Interviewer: How does a nanobody grip a site where small polar side chains lie among a few hydrophobic ones, with charges nearby? The target is a META domain-containing protein from Aquimarina, and both chains are numbered sequentially, without antibody numbering.

Target: MKYSFSITFLALLLLINCNSTSSAKQDKTLTPNQSEPDGTYLVTKLYGEDVSEHKLTIVFDSEKKTISGFSGCNTYSCGYTIEKENISFGLPMYSKMYCAKTDQLEKDFFKALSETQLKNTNKSLLKLSNNTTEAIVAKKEQ

Starting nanobody: QVQLQESGGGLVQPGGSLRLSCAASGTNSKFNFAGWYRQAPGKERELVASIIGKNIGIYAESVEGRFTISRDNVKNTLYLQMNSLKPEDTAMYYCRDELRGSWGQGTQVTVSS

Co-folded model of the target and the binder:
């Protein structure tokens, strides 16, 4: 009698403690999916400065793993590698024109891309950063 | 393989207008990031205008307010409307598909009285 009651009570307690509903929610619904960026982004901040007027752009092609756009004077492209929130950009190819007014802006933009280690995306924003600096904030073109 | 062909160049008087067209043909010939470049005699090729994504237009300072880039992806055609033309706009004009790195062969624009 003692052993049968104790075993049955232990089994019922395990069944009553069905936190299996929490395991379903813990499976895939707890956090927003950090999807790979796609489409066209306008850079609004570069090293904390508002640069929206300069129309710096980042066009993601997730099939080719490339970005391209306008960098302040030139058009550019480069490859990237991505794993979850980790992203790294390759060396840019660009049209090699010189614009005195935007030369430093363009250098800062390419420097920010080269230092990027992390991406953070939501519905309309893209943030590119490393462990110390969020160098690029961009807004997705609607 | 995308092939690009410009048209619409010619001789025009100062203050006149021209509309350049760039027809794309071949597989996946839509324009998503594309532009117009120009090269005057003895000068380097320079960016004139780009269209990026849906509605982002980029213009060289020397043409802003006078030139308008547009596209029609049903016809797979890129356009450059050039108004208030000046002698310094005289050049060979090239279209480029920036995503594929493809160039057209060029169309001559000459602005002269």
């Amino acid at each position: 009698m003692k052993y049968s009651f104790s075993i049955t009570f232990l089994a019922l307690l395990l069944l009553i403690n069905c936190n299996s509903t929490s395991s379903a929610k813990q499976d895939k619904t707890l956090t927003p999916n950090q999807s790979e960026p796609d489409g066209t982004y306008l850079v609004t901040k570069l090293y904390g400065e508002d640069v929206s007027e300069h129309k710096l752009t980042i066009v993601f092609d997730s099939e080719k793993k490339t970005i391209s756009g306008f960098s302040g004077c030139n058009t550019y492209s480069c490859g990237y590698t991505i794993e979850k929130e980790n992203i790294s950009f390759g060396l840019p190819m660009y049209s090699k024109m010189y614009c005195a007014k935007t030369d430093q802006l363009e250098k800062d933009f390419f420097k920010a891309l080269s230092e990027t280690q992390l991406k953070n995306t939501n519905k309309s924003l893209l943030k590119l950063s490393n462990n110390t600096t969020e160098a690029i904030v961009a807004k997705k073109e609607q | 393989q995308v092939q690009l062909q410009e048209s619409g160049g010619g001789l025009v008087q100062p203050g006149g207008s021209l509309r350049l067209s760039c027809a794309a043909s071949g597989t996946n010939s839509k324009f998503n990031f594309a532009g117009w470049y120009r090269q005057a005699p003895g000068k380097e090729r320079e960016l004139v205008a780009s269209i990026i994504g849906k509605n982002i237009g980029i213009y060289a300072e020397s043409v802003e307010g006078r030139f308008t880039i547009s596209r029609d992806n049903v016809k797979n055609t890129l356009y450059l409307q050039m108004n208030s033309l000046k002698p310094e706009d005289t050049a060979m004009y090239y279209c480029r598909d920036e995503l594929r790195g493809s160039w057209g062969q060029g169309t001559q624009v000459t602005v002269s009285s």

Designer: It must bury nonpolar surface without stranding polar groups. All structures and binding changes here are computed, not measured in a lab. Each variant is compared with the reference, the best design so far.

Interviewer: Would you expect the binder changes p.Phe33Gln and p.Lys54Tyr to loosen its hold?

Designer: Yes, the predicted hold loosens greatly. In the reference, Phe33 in CDR1 covers target Ser68, Gly69 and Thr75, while Lys54 in CDR2 hydrogen-bonds to target Glu141 and Gln142. The variant has no reliable pose, and either change could be responsible.

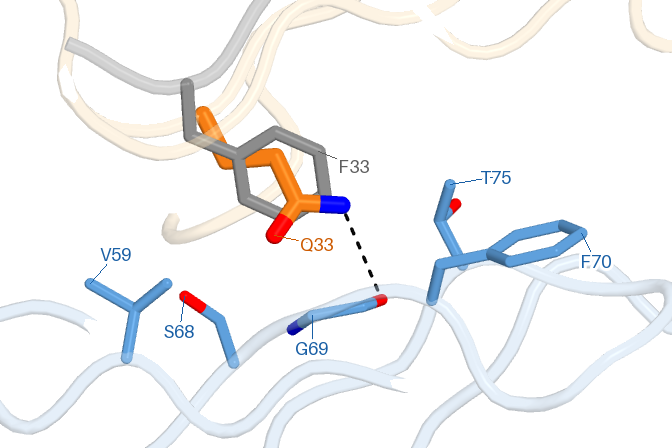
p.Phe33Gln near target Ser68, Gly69 and Thr75, with the old side chain gray, the new orange and target residues blue. In every panel, a dashed line is a polar contact in that particular model; the text follows the consensus of the predictions, so the two can differ.

Interviewer: What happens to affinity with p.Ile58Met and p.Leu99Glu?

Designer: Predicted affinity falls sharply. Ile58 in CDR2 rests against target Lys55 and Phe70; Leu99 in CDR3 only grazes the target. A more flexible chain or the new charge may be costly, but no dependable complex emerges to show which.

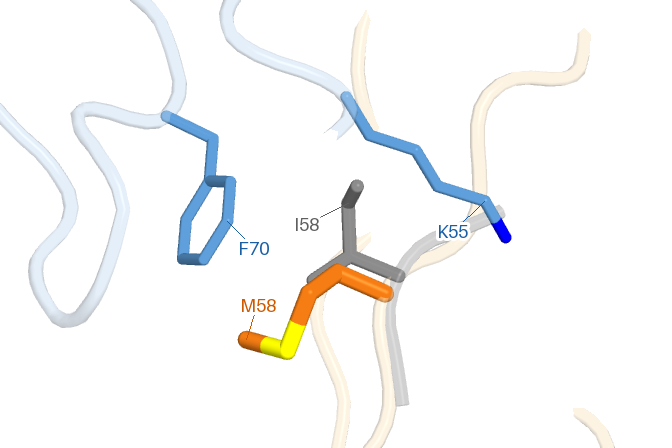
p.Ile58Met beside target Lys55 and Phe70.

Interviewer: Would p.Ile52Leu with p.Ile58Leu help or hurt?

Designer: Hurt badly, in the model. Ile52 in CDR2 normally meets target Thr57, and now the docking is uncertain. Both changes preserve size and hydrophobicity while moving a branch, so shape probably matters at one or both positions.

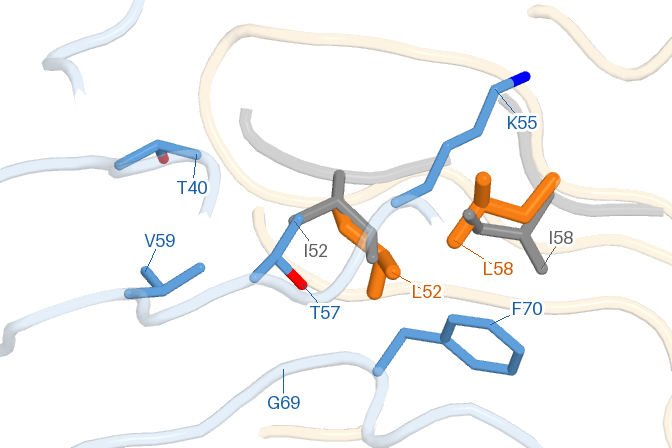
p.Ile52Leu and p.Ile58Leu overlaid on the reference pose, near target Lys55, Thr57 and Phe70.

Interviewer: What outcome is expected from p.Ile52Tyr and p.Leu99Ala?

Designer: Binding is likely much impaired, with no convincing pose. Tyrosine may be too large for the space beside target Thr57, though trimming the peripheral Leu99 could also contribute.

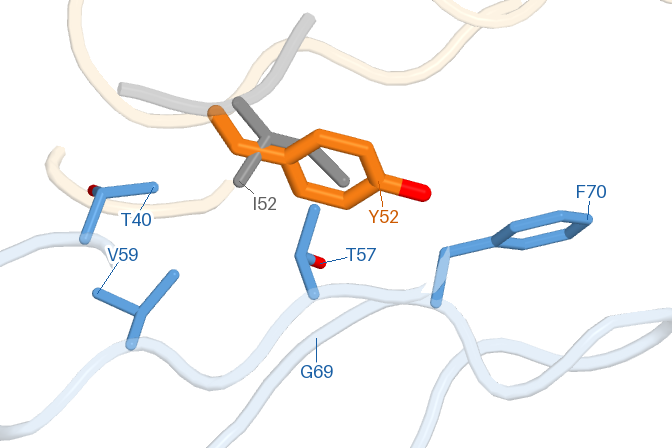
p.Ile52Tyr near target Thr40, Thr57 and Val59.

Interviewer: Do p.Phe33Thr and p.Glu98Asp make the association less stable?

Designer: Yes, far less stable by prediction, and its geometry is unresolved. Phe33 and CDR3's Glu98 both touch target Thr75, the latter with a hydrogen bond. Smaller side chains may fall short of it.

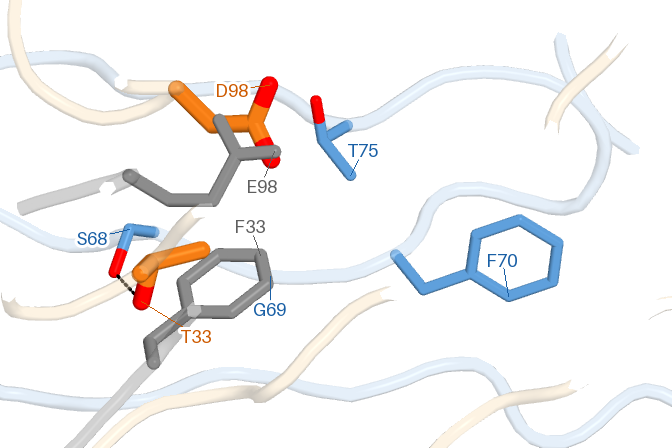
p.Phe33Thr and p.Glu98Asp around target Gly69 and Thr75.

Interviewer: Do p.Ile56Asp and p.Gly57Val bring stronger binding?

Designer: No, modelled binding weakens drastically, leaving no trustworthy pose. In CDR2, Ile56 lies against target Leu42, Thr57 and Glu141, and Gly57's backbone bonds to target Lys55. Aspartate would put negative charge beside a leucine and a glutamate, while branched valine might strain the loop.

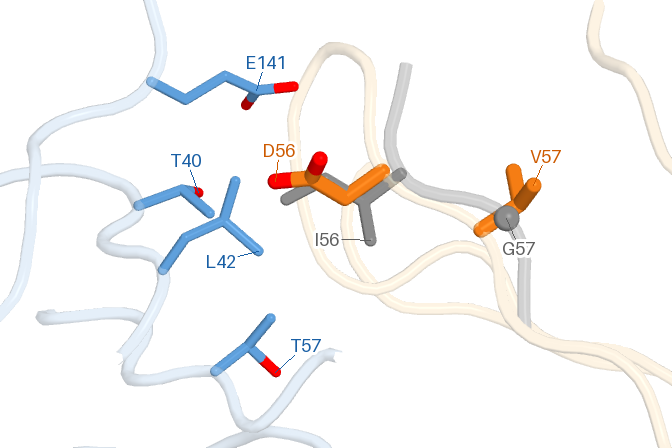
p.Ile56Asp and p.Gly57Val overlaid on the reference pose, near target Leu42, Thr57 and Glu141.

Interviewer: Would you expect p.Gly53Tyr and p.Arg96Gln to loosen the hold?

Designer: Yes, the computed hold is far looser. Gly53 in CDR2 skims target Thr40 and Glu141, and Arg96 in CDR3 skims target Thr75. A ring might not fit where glycine sits, but without a credible complex that remains a guess.

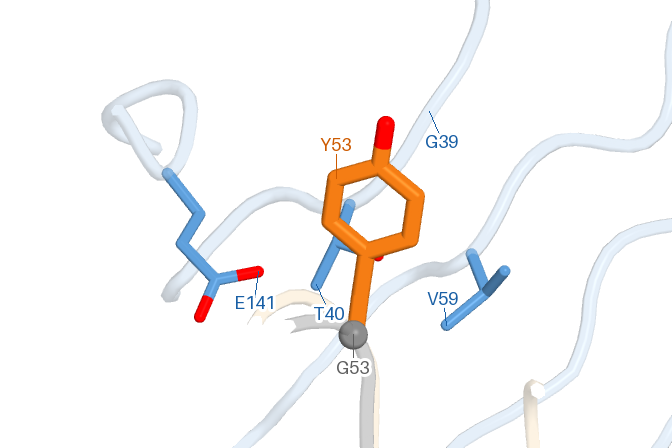
p.Gly53Tyr overlaid on the reference pose, near target Thr40 and Glu141.

Interviewer: What happens to affinity with p.Ile58Val and p.Arg100Ser?

Designer: Predicted affinity rises, and this becomes the reference. Val58 keeps the contacts with target Lys55 and Phe70, and binder Ile56 now also leans on that lysine. Valine retains isoleucine's branching with less bulk, perhaps letting the loop settle. Neither residue at CDR3 position 100 makes lasting contact, but that change may still share the credit.

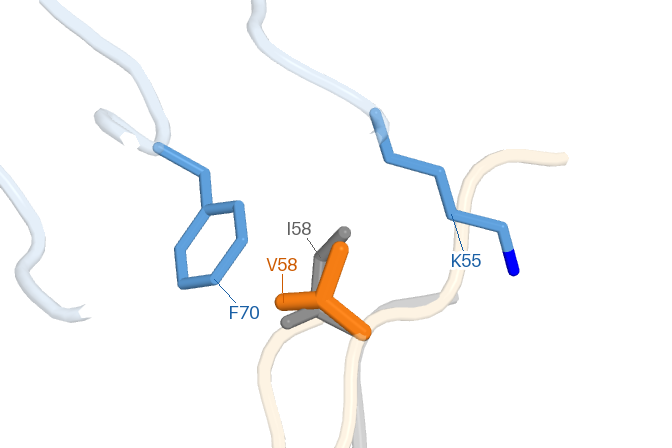
p.Ile58Val beside target Lys55 and Phe70.

Interviewer: Would p.Phe33Gln with p.Ser50Lys help or hurt?

Designer: Hurt severely, with no well-defined complex predicted. The ring over target Gly69 is removed, and CDR2's Ser50, which just brushes target Thr75, becomes a long, charged residue that may be hard to bury.

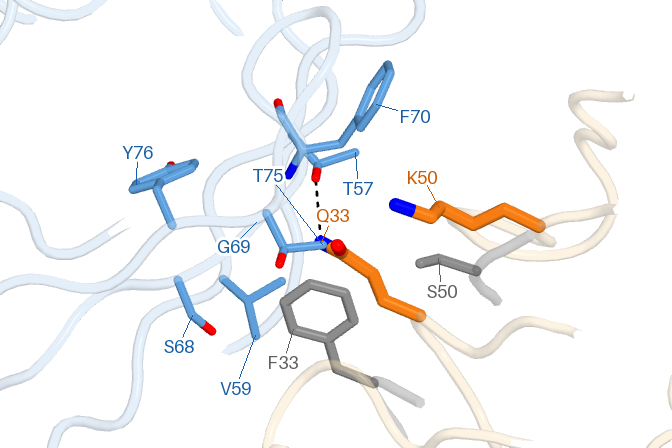
p.Phe33Gln and p.Ser50Lys near target Gly69, Phe70 and Thr75.

Interviewer: What is the expected outcome of p.Phe33Leu and p.Asn55Tyr?

Designer: Binding is likely far below the reference, and the placement is unclear. Leucine is hydrophobic but lacks a flat face to lay on the target strand. Tyrosine might also disturb the backbone bond from CDR2's Asn55 to target Glu141.

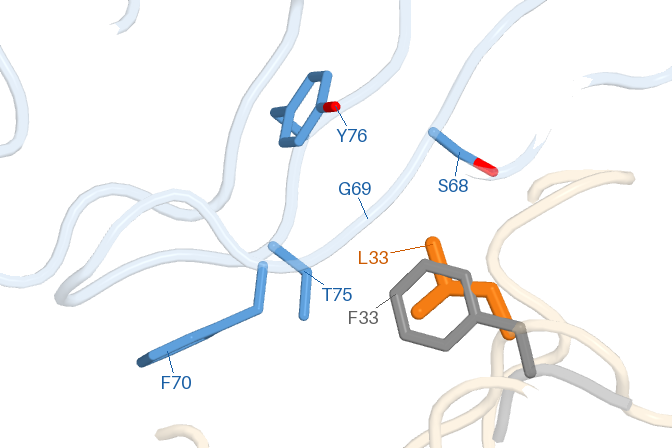
p.Phe33Leu near target Ser68, Gly69 and Thr75.

Interviewer: Does pairing p.Phe33Leu with p.Lys54Arg make the association less stable?

Designer: Yes, predicted stability drops steeply, again without a settled pose. Arginine preserves the positive charge near target Glu141, so suspicion falls on the missing ring, although arginine's bulkier tip could matter too.

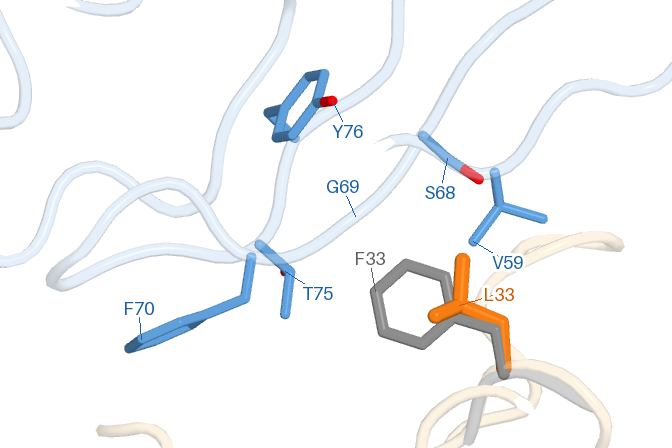
p.Phe33Leu overlaid on the reference pose, near target Gly69 and Thr75.

Interviewer: Do p.Lys54Met and p.Ile56Leu bring stronger binding?

Designer: No, computed binding is much weaker. Met54 keeps its backbone bond to target Glu141 and its packing, but cannot replace lysine's hydrogen bond to the target Gln142 backbone. Leu56 retains target Lys55 while losing Thr57 and Glu141. Binder Asn55 also loses its bond to Glu141, and framework Leu47 leaves target Phe70, suggesting a wider shift.

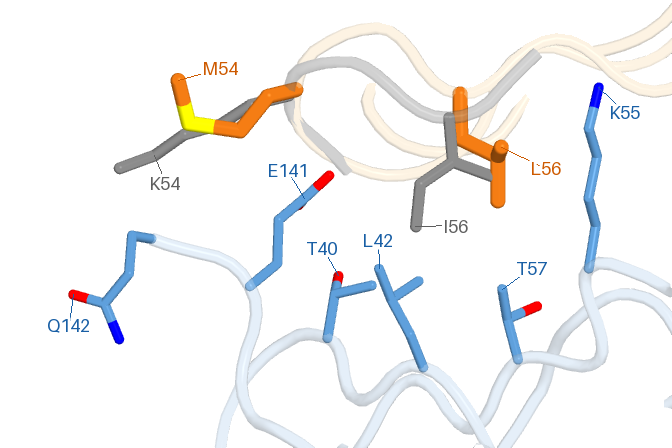
p.Lys54Met and p.Ile56Leu among target Lys55, Thr57, Glu141 and Gln142.

Interviewer: Would you expect p.Phe33Ala and p.Asn55Ser to loosen the hold?

Designer: Yes, substantially, and the prediction finds no firm pose. Alanine would leave target Ser68, Gly69 and Thr75 largely uncovered. Serine's effect on the bond to target Glu141 cannot be read here.

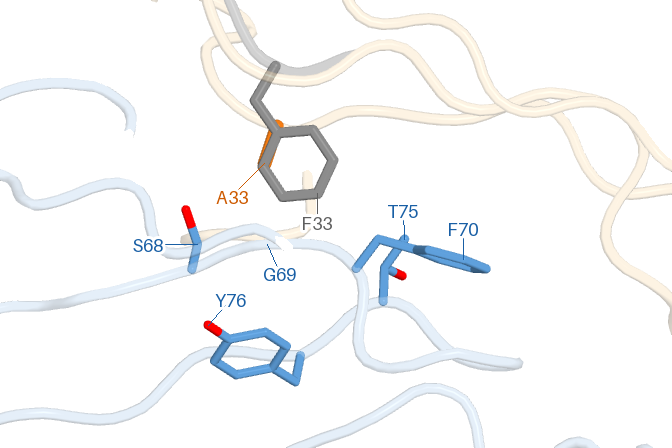
p.Phe33Ala near target Ser68, Gly69 and Thr75.

Interviewer: What happens to affinity with p.Val58Phe and p.Leu99Trp?

Designer: Predicted affinity plunges, and the orientation is uncertain. Phenylalanine may crowd target Lys55 and Phe70 where valine fits, and tryptophan adds bulk near target Lys64 and Ser68.

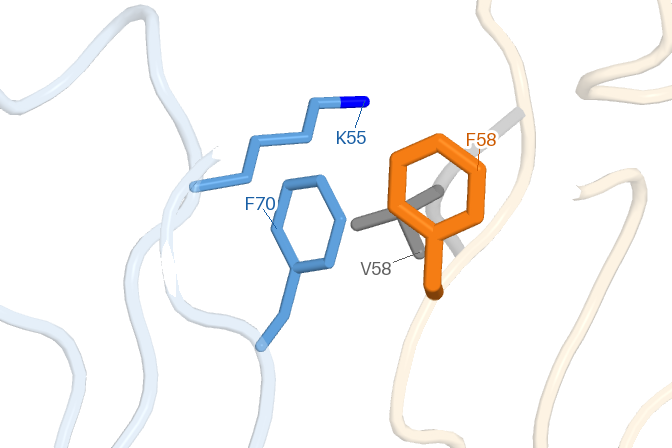
p.Val58Phe beside target Lys55 and Phe70.

Interviewer: Would p.Asn55Ser with p.Gly57Lys help or hurt?

Designer: Help, according to the model, so this becomes the reference. Ser55 keeps the backbone bond to target Glu141 and adds a hydrogen bond to it, plausibly through its hydroxyl. Lys57 preserves the backbone bond to target Lys55, and binder Ile56 regains target Leu42. The changes cannot be credited separately, but serine's fit here suggests that alanine at 33 caused the earlier loss.

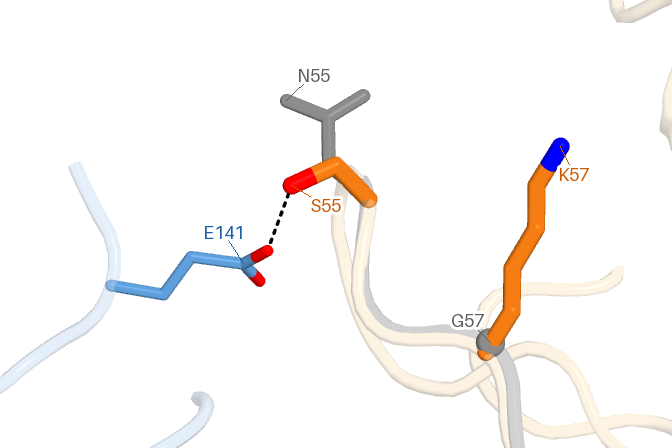
p.Asn55Ser and p.Gly57Lys near target Glu141.

Interviewer: What outcome is expected from p.Ser50Leu and p.Gly53Leu?

Designer: Binding is likely impaired. Leu50 gains packing against target Phe70 and Thr75, and Leu53 against target Thr40 and Glu141. However, binder Leu47 loses Thr75, and Lys54 loses both its packing and its backbone bond with Glu141. The added bulk seems to displace more useful contacts.

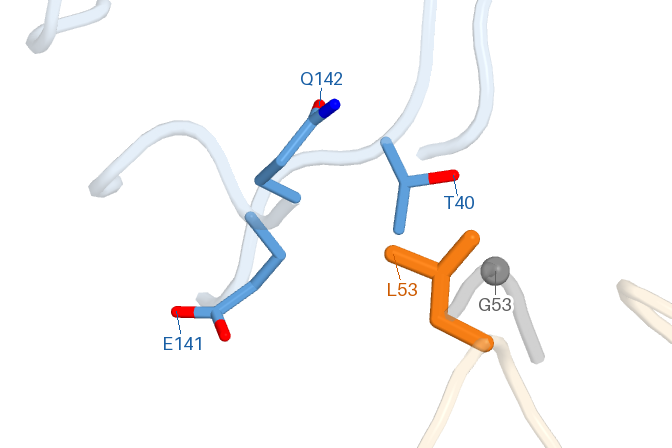
p.Gly53Leu near target Thr40, Glu141 and Gln142.

Interviewer: Which design comes out best overall?

Designer: The one carrying p.Asn55Ser, p.Gly57Lys, p.Ile58Val and p.Arg100Ser. Its interface is confidently modelled, and its predicted binding is far better than the starting design's.

Final nanobody: QVQLQESGGGLVQPGGSLRLSCAASGTNSKFNFAGWYRQAPGKERELVASIIGKSIKVYAESVEGRFTISRDNVKNTLYLQMNSLKPEDTAMYYCRDELSGSWGQGTQVTVSS

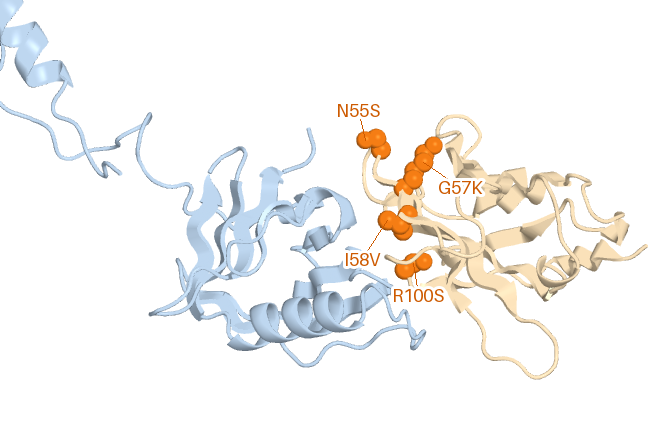
The final complex, with the target pale blue, the binder pale orange and changed side chains as orange spheres.

Interviewer: So what does this target want from a binder?

Designer: The predictions favor a closely fitted CDR2: Ile52 against target Thr57, Lys54 and Ser55 bonding to the target's Glu141 end, Ile56 against target Leu42, and compact, branched Val58 beside target Phe70. Position 57 accepts lysine while keeping its backbone bond. In CDR1, they favor Phe33's flat ring over target Gly69.

Framework contacts, never varied, complete the surface: Tyr37 bonds to target Thr75, Leu47 meets target Phe70, and Glu61 forms a salt bridge with target Lys101.

The results argue against shrinking position 33, enlarging 50, 53 or 58, and treating leucine as interchangeable with isoleucine. Because every change comes paired with another, each of these preferences is an inference.